A helical minibinder against a PAS domain

A tyrosine on a strand, with aliphatic side chains beside it and charged ones beyond, marks this binding site on a PAS domain S-box protein from Alphaproteobacteria. The binder is a helical protein of 94 residues. Every structure and binding effect here is a computed prediction, plausible but unmeasured.

Target sequence: MDRSEHSLGTSSKFELLVQSVTDYAIYMLDAQGRVASWNPGARRFKGYEHDEIIGEHFSRFYTQEDQTREIPRIALETAERDGRFEAEGWRVRKDGSRFWASVVIDPIRNPTGTVVGFAKVTRDLTERRVAEEE

Starting binder sequence: SEEEEEEKIAEMLEIRDAFYEKALEITGDEEDAQEAADALEALMAADPEDEKAALDALIDAMKVVYLEMLENGGSEDWDELLDLLYQIFRIQSQ

That tyrosine, target Y24, meets binder E51 and L55 from helix 3 and F89 from helix 4. Each step is compared with the reference, the best design so far, which is initially the starting binder. Residues belong to the binder unless assigned to the target.

1. Taken on its own, A to V at position 45 appears binding-neutral in the prediction. The alanine, in helix 2, only grazes target L16 and L17, whereas valine rests against target F14 in a shifted pose. The new nonpolar contact brings no evident gain, and alanine stays.

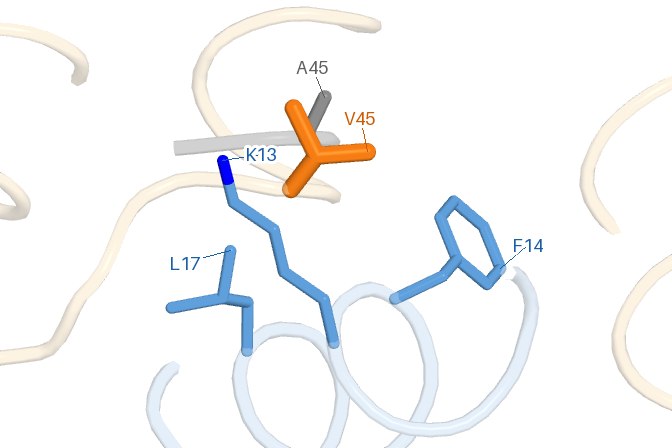
A to V at position 45, with the old side chain gray, the new one orange, and target K13, F14 and L17 blue. Each close-up shows one of several predicted models, with close polar atoms joined by dashes; only those that persist from model to model count as bonds in the text.

2. Following E to K at position 5, I to Q at 59, L to I at 70 and F to L at 89, the design is predicted to bind far more weakly. In the reference, E5 has no stable partner, I59 meets target I26 and V121, L70 meets target V116, and F89 covers target T22, Y24 and I26. The variant cannot be placed reliably. A polar amide may suit the nonpolar surface under position 59 poorly, but no single replacement can be blamed.

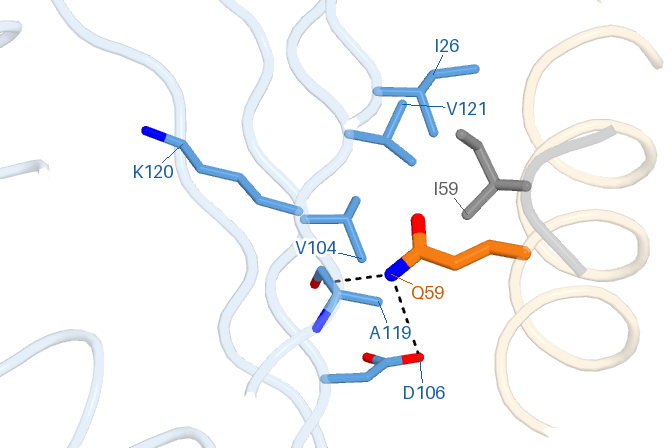
I to Q at position 59, with target I26, D106 and V121.

3. With I to V at position 59, predicted binding holds about steady. The shorter side chain in helix 3 leaves target I26 and only brushes target D106, A119 and V121. The hydrogen bond from E51 to target Y24 also lapses. A smaller nonpolar residue seems tolerable here, but the reference keeps isoleucine.

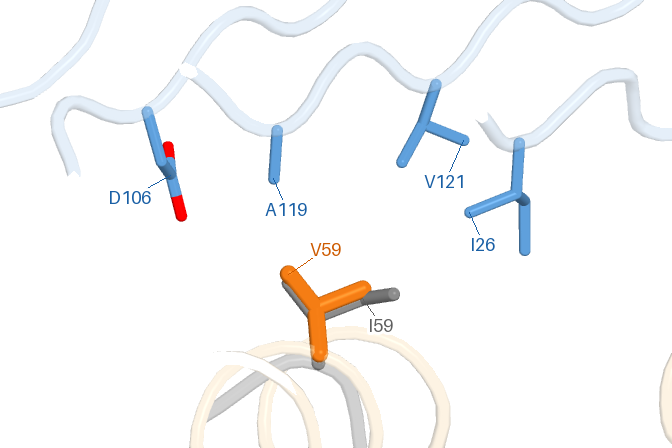
I to V at position 59, with target I26, A119 and V121.

4. For the variant with F to Y at position 89, the computed strength of binding shrinks. Phenylalanine lies against target T22, Y24 and I26; tyrosine keeps only the threonine among these and hydrogen bonds to target R44. The pose shifts and new contacts form elsewhere, which apparently do not make up for leaving the hydrophobic patch.

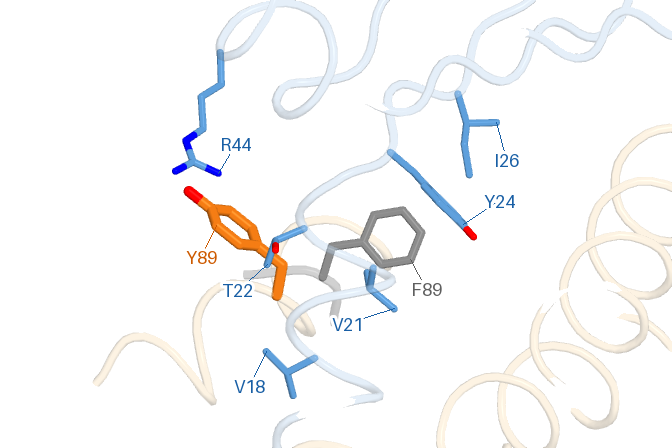
F to Y at position 89, with target T22, Y24, I26 and R44.

5. By itself, K to L at position 63 is predicted to disfavor binding strongly. This helix 3 lysine forms a salt bridge with target D106, hydrogen bonds to the backbone of target P107, and lays its chain along target I108 and A119. Leucine can supply neither polar interaction, which may explain why the variant finds no dependable binding mode.

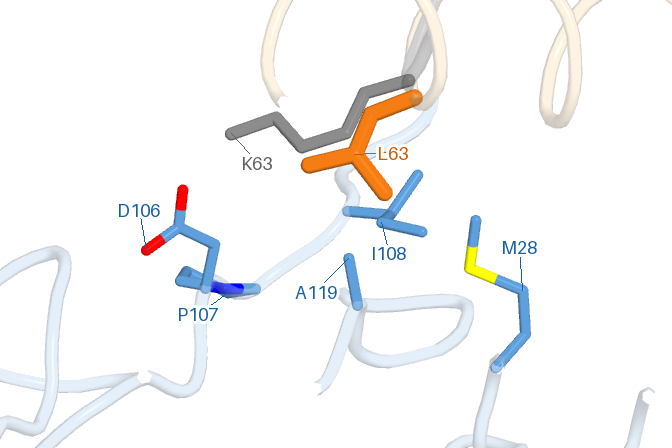
K to L at position 63, overlaid on the earlier pose, with target D106, P107 and I108.

6. Following Y to I at position 86, the design is expected to bind much more weakly. The tyrosine, in helix 4, lies over target G41, while the variant's placement is uncertain. Glycine leaves the backbone exposed, and a flat ring plausibly covers such a surface better than a short, branched side chain.

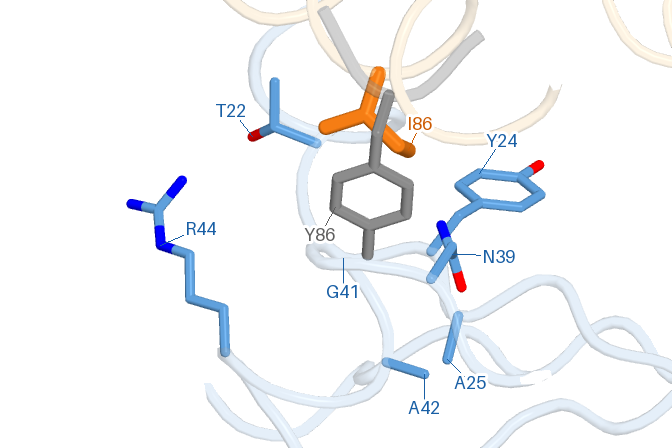
Y to I at position 86, with target Y24, N39 and G41.

7. With R to E at position 90, predicted binding improves. Neither side chain holds a lasting target contact from this helix 4 site, and L67 loses touch with target I108, so the contacts do not explain the gain. Reversing the charge may help at a distance, since target R44 is nearby. This variant becomes the reference.

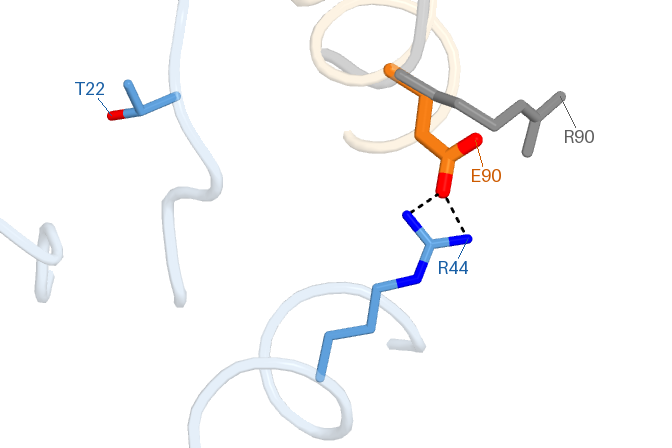
R to E at position 90, with target T22 and R44.

8. For the variant with L to K at position 82, the modelled strength of binding falls sharply. The leucine, in helix 4, sits against target N39, and no trustworthy arrangement emerges for the lysine variant. A likely reason is the cost of confining a charged group between the two proteins without a compensating partner.

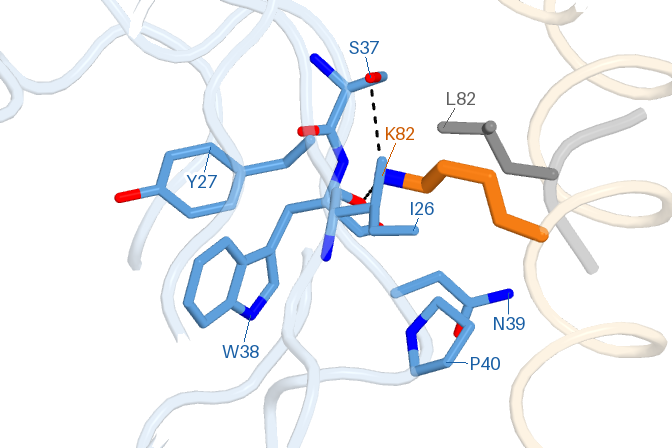
L to K at position 82, with target I26, W38 and N39.

9. Taken together, S to Y at position 1, E to Q at 2, L to Y at 55 and L to S at 67 are predicted to disfavor binding heavily. The first two lie off the interface. In helix 3, Y55 adds target I26 and V121 to the leucine's contact with target Y24, while S67 trades packing against target R109 and N110 for glancing contact. The pose shifts, breaking the K52 salt bridge to target E86 and the K63 hydrogen bond to target P107. The bulkier ring may displace the helix, though its effect is not isolated.

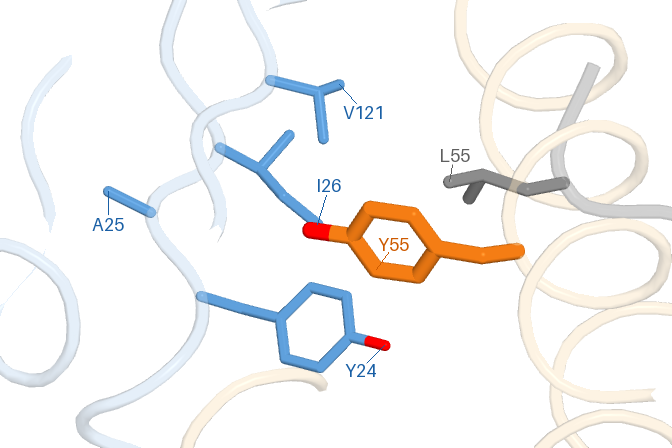
L to Y at position 55, with target Y24, I26 and V121.

10. Following L to Y at position 55, E to S at 71, D to K at 79 and S to H at 93, the design is predicted to bind far more weakly. The variant has no reliable placement. In the reference, E71 and S93 merely skim the target, but L55 meets target Y24, and D79 in helix 4 hydrogen bonds to target H50 and the backbone of target W38. Lysine cannot accept hydrogen bonds as a carboxylate does, so it is a suspect alongside the tyrosine.

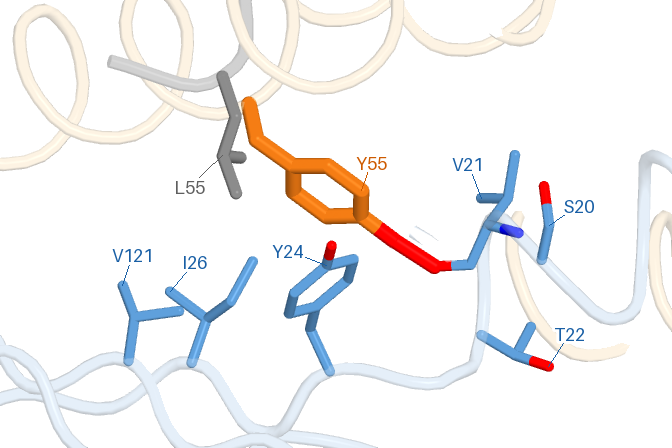
L to Y at position 55, with target V21, Y24 and I26.

11. With Y to I at position 86, now in the presence of E90, computed binding weakens. This time the complex can be modelled: isoleucine meets target Y24 instead of target P40 and G41, and K63 loses its backbone hydrogen bond. The two backgrounds agree, suggesting that the ring's reach and shape matter here.

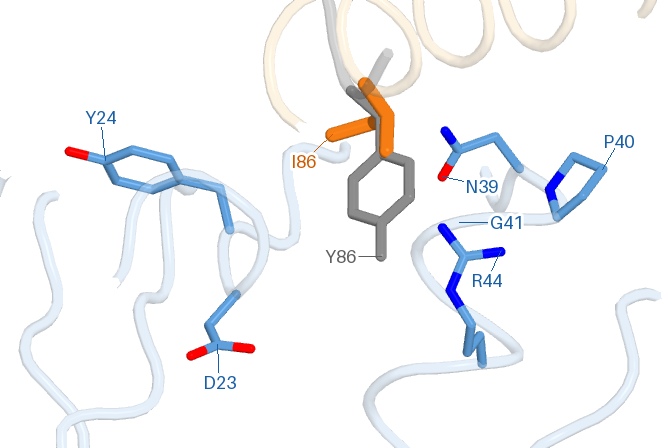
Y to I at position 86, with target Y24, P40 and G41.

12. For the variant with E to Y at position 51, L to V at 67, D to E at 79 and L to M at 82, the predicted strength of binding grows. Position 51 exchanges a hydrogen bond to target Y24 and a salt bridge to target R123 for packing against target V21. V67 keeps target N110 but releases target R109, and E79 preserves the hydrogen bonds to target W38 and H50. M82 retains target N39 and also reaches target I26. Wider nonpolar coverage may account for the gain, but the credit belongs to the group, and all four enter the reference.

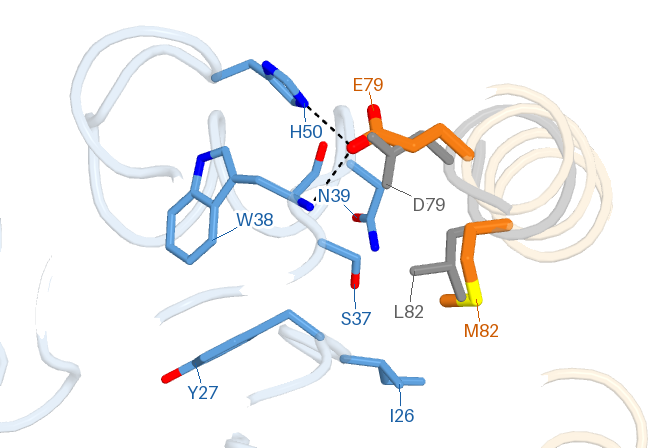
D to E at position 79 and L to M at 82, with target I26, W38, N39 and H50.

13. As a set, K to H at position 52, D to N at 60, F to Y at 89 and E to M at 90 appear to disfavor binding in the model. The first two remove like-charge pairings with target R84 and D106, respectively, leaving faint contacts. Y89 again abandons target I26 and hydrogen bonds to target R44 in a shifted pose, while M90 loses the glutamate's slight contact with target T22 and R44. Steps 4 and 7 make these last two plausible causes.

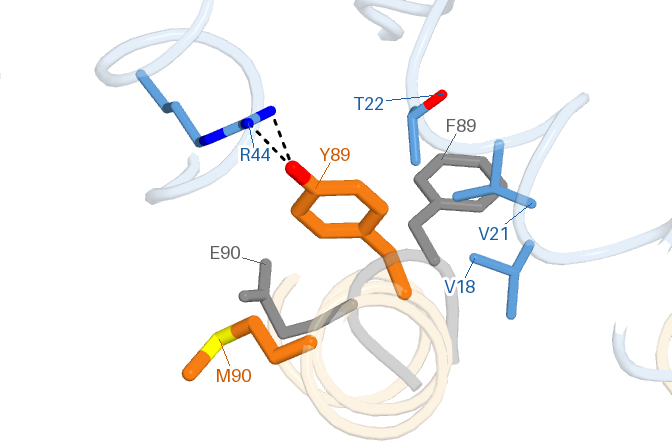
F to Y at position 89 and E to M at 90, with the old binder overlaid on the new pose beside target V21, T22 and R44.

14. Following L to K at position 55, the design is expected to bind much more weakly. Lysine still lies against target Y24 and adds target V121, so lost contact is no explanation. More probably, its charge is poorly accommodated on this largely nonpolar surface.

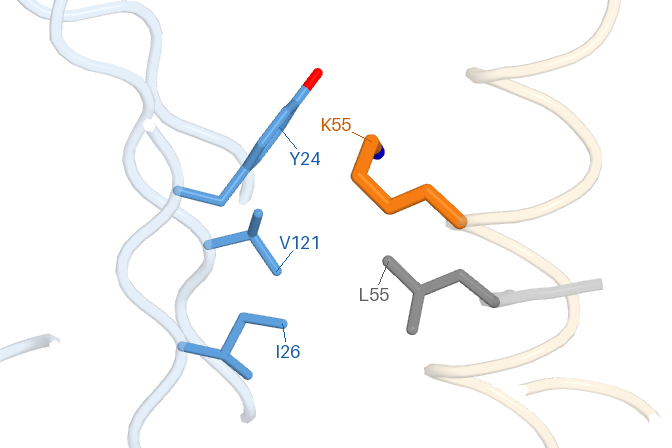
L to K at position 55, with target Y24, I26 and V121.

15. With F to M at position 89, modelled binding improves. Phenylalanine in this background touches target V21 and I26; methionine keeps both and adds target Y24, although I59 loses target I26. A flexible nonpolar chain may follow this patch more closely than a rigid ring. The replacement joins the reference.

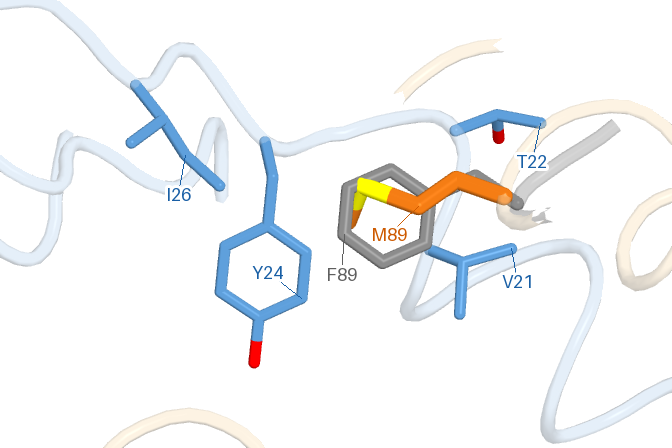
F to M at position 89, with target V21, Y24 and I26.

16. For the variant with Y to F at position 66, the predicted strength of binding declines. Both rings extend from helix 3 to target M28 and I108. Elsewhere, K63 loses its backbone hydrogen bond, while W78 and E79 gain hydrogen bonds to target S37 and H50. These mixed changes do not clearly explain why the hydroxyl is preferred.

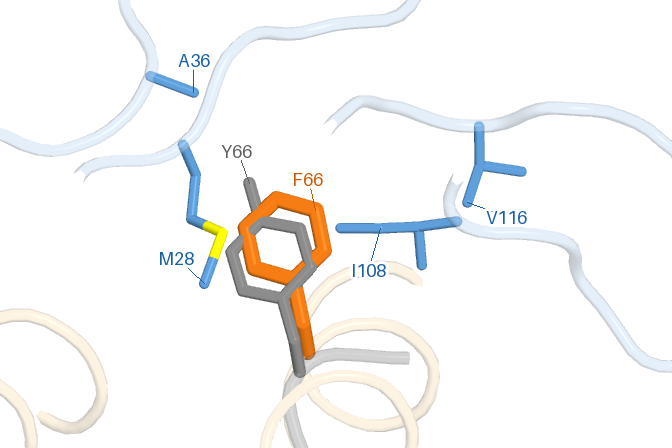
Y to F at position 66, with target M28 and I108.

17. In combination, Y to F at position 51, I to M at 59, K to L at 63 and Y to F at 86 are predicted to disfavor binding severely. No credible pose results. In the reference, Y51 meets target V21 and Y24, I59 meets target V121, and Y86 hydrogen bonds to the backbone of target I26, which a phenylalanine side chain cannot do. Judging from step 5, losing K63 and its salt bridge could be enough alone.

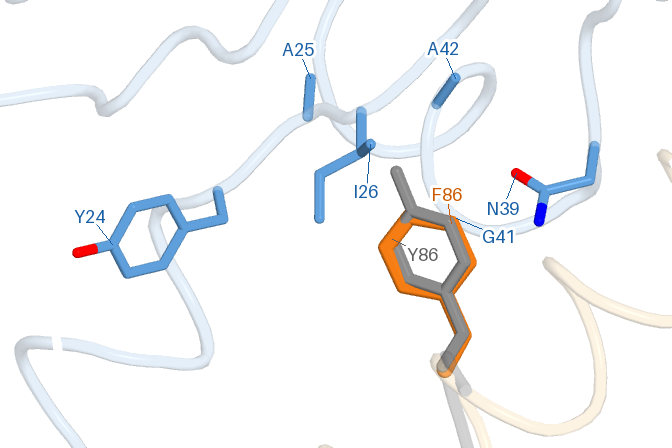
Y to F at position 86, overlaid on the earlier pose, with target I26, N39 and G41.

18. Following V to A at position 67, the design is predicted to bind about as strongly as before. Valine rests against target N110, while alanine only skims target I108 and R109. K63 loses its backbone hydrogen bond but gains packing against target D106 and A119, suggesting that this bond is not indispensable. Valine is retained.

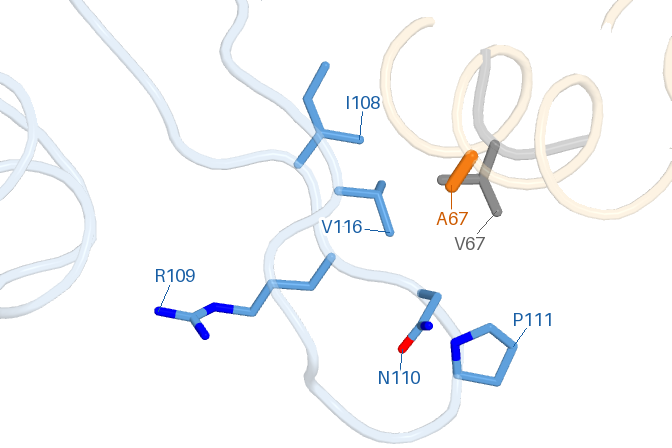
V to A at position 67, with target I108, R109 and N110.

The best design overall comes from step 15 and is predicted to bind far better than the starting binder. It carries E to Y at position 51, L to V at 67, D to E at 79, L to M at 82, F to M at 89 and R to E at 90.

Final binder sequence: SEEEEEEKIAEMLEIRDAFYEKALEITGDEEDAQEAADALEALMAADPEDYKAALDALIDAMKVVYVEMLENGGSEDWEELMDLLYQIMEIQSQ

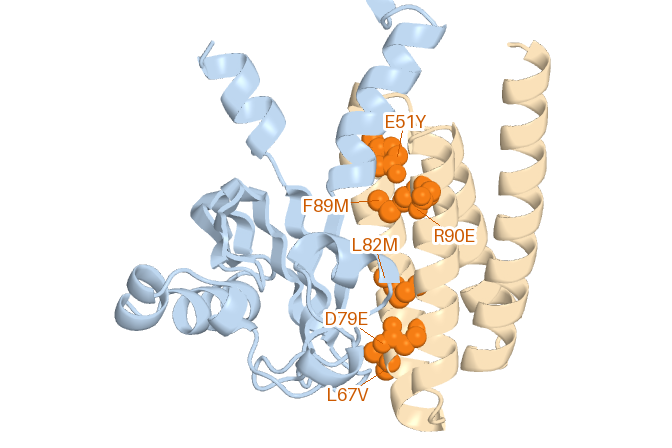
The final complex, with the target pale blue, the binder pale orange, and side chains that differ from the start as orange spheres.

The predictions favor a binder whose helices 3 and 4 cover target V21, Y24, I26 and V121 with nonpolar side chains: leucine at position 55, isoleucine or valine at 59, and methionine at 89. Around this core they favor lysine at 63 facing target D106, tyrosine at 66 over target M28 and I108, and tyrosine at 86 across target G41. Tyrosine at 51, methionine at 82 and glutamate at 79, beside the backbone of target W38, are supported as part of a group. At the margins, glutamate is preferred to arginine at 90, and position 67 accepts a small side chain.

The replacements to avoid, on these predictions, are lysine at 55 or 82, leucine at 63, phenylalanine at 66, isoleucine at 86 and tyrosine at 89. Tyrosine at 55 is also suspect, though it appears only alongside other changes.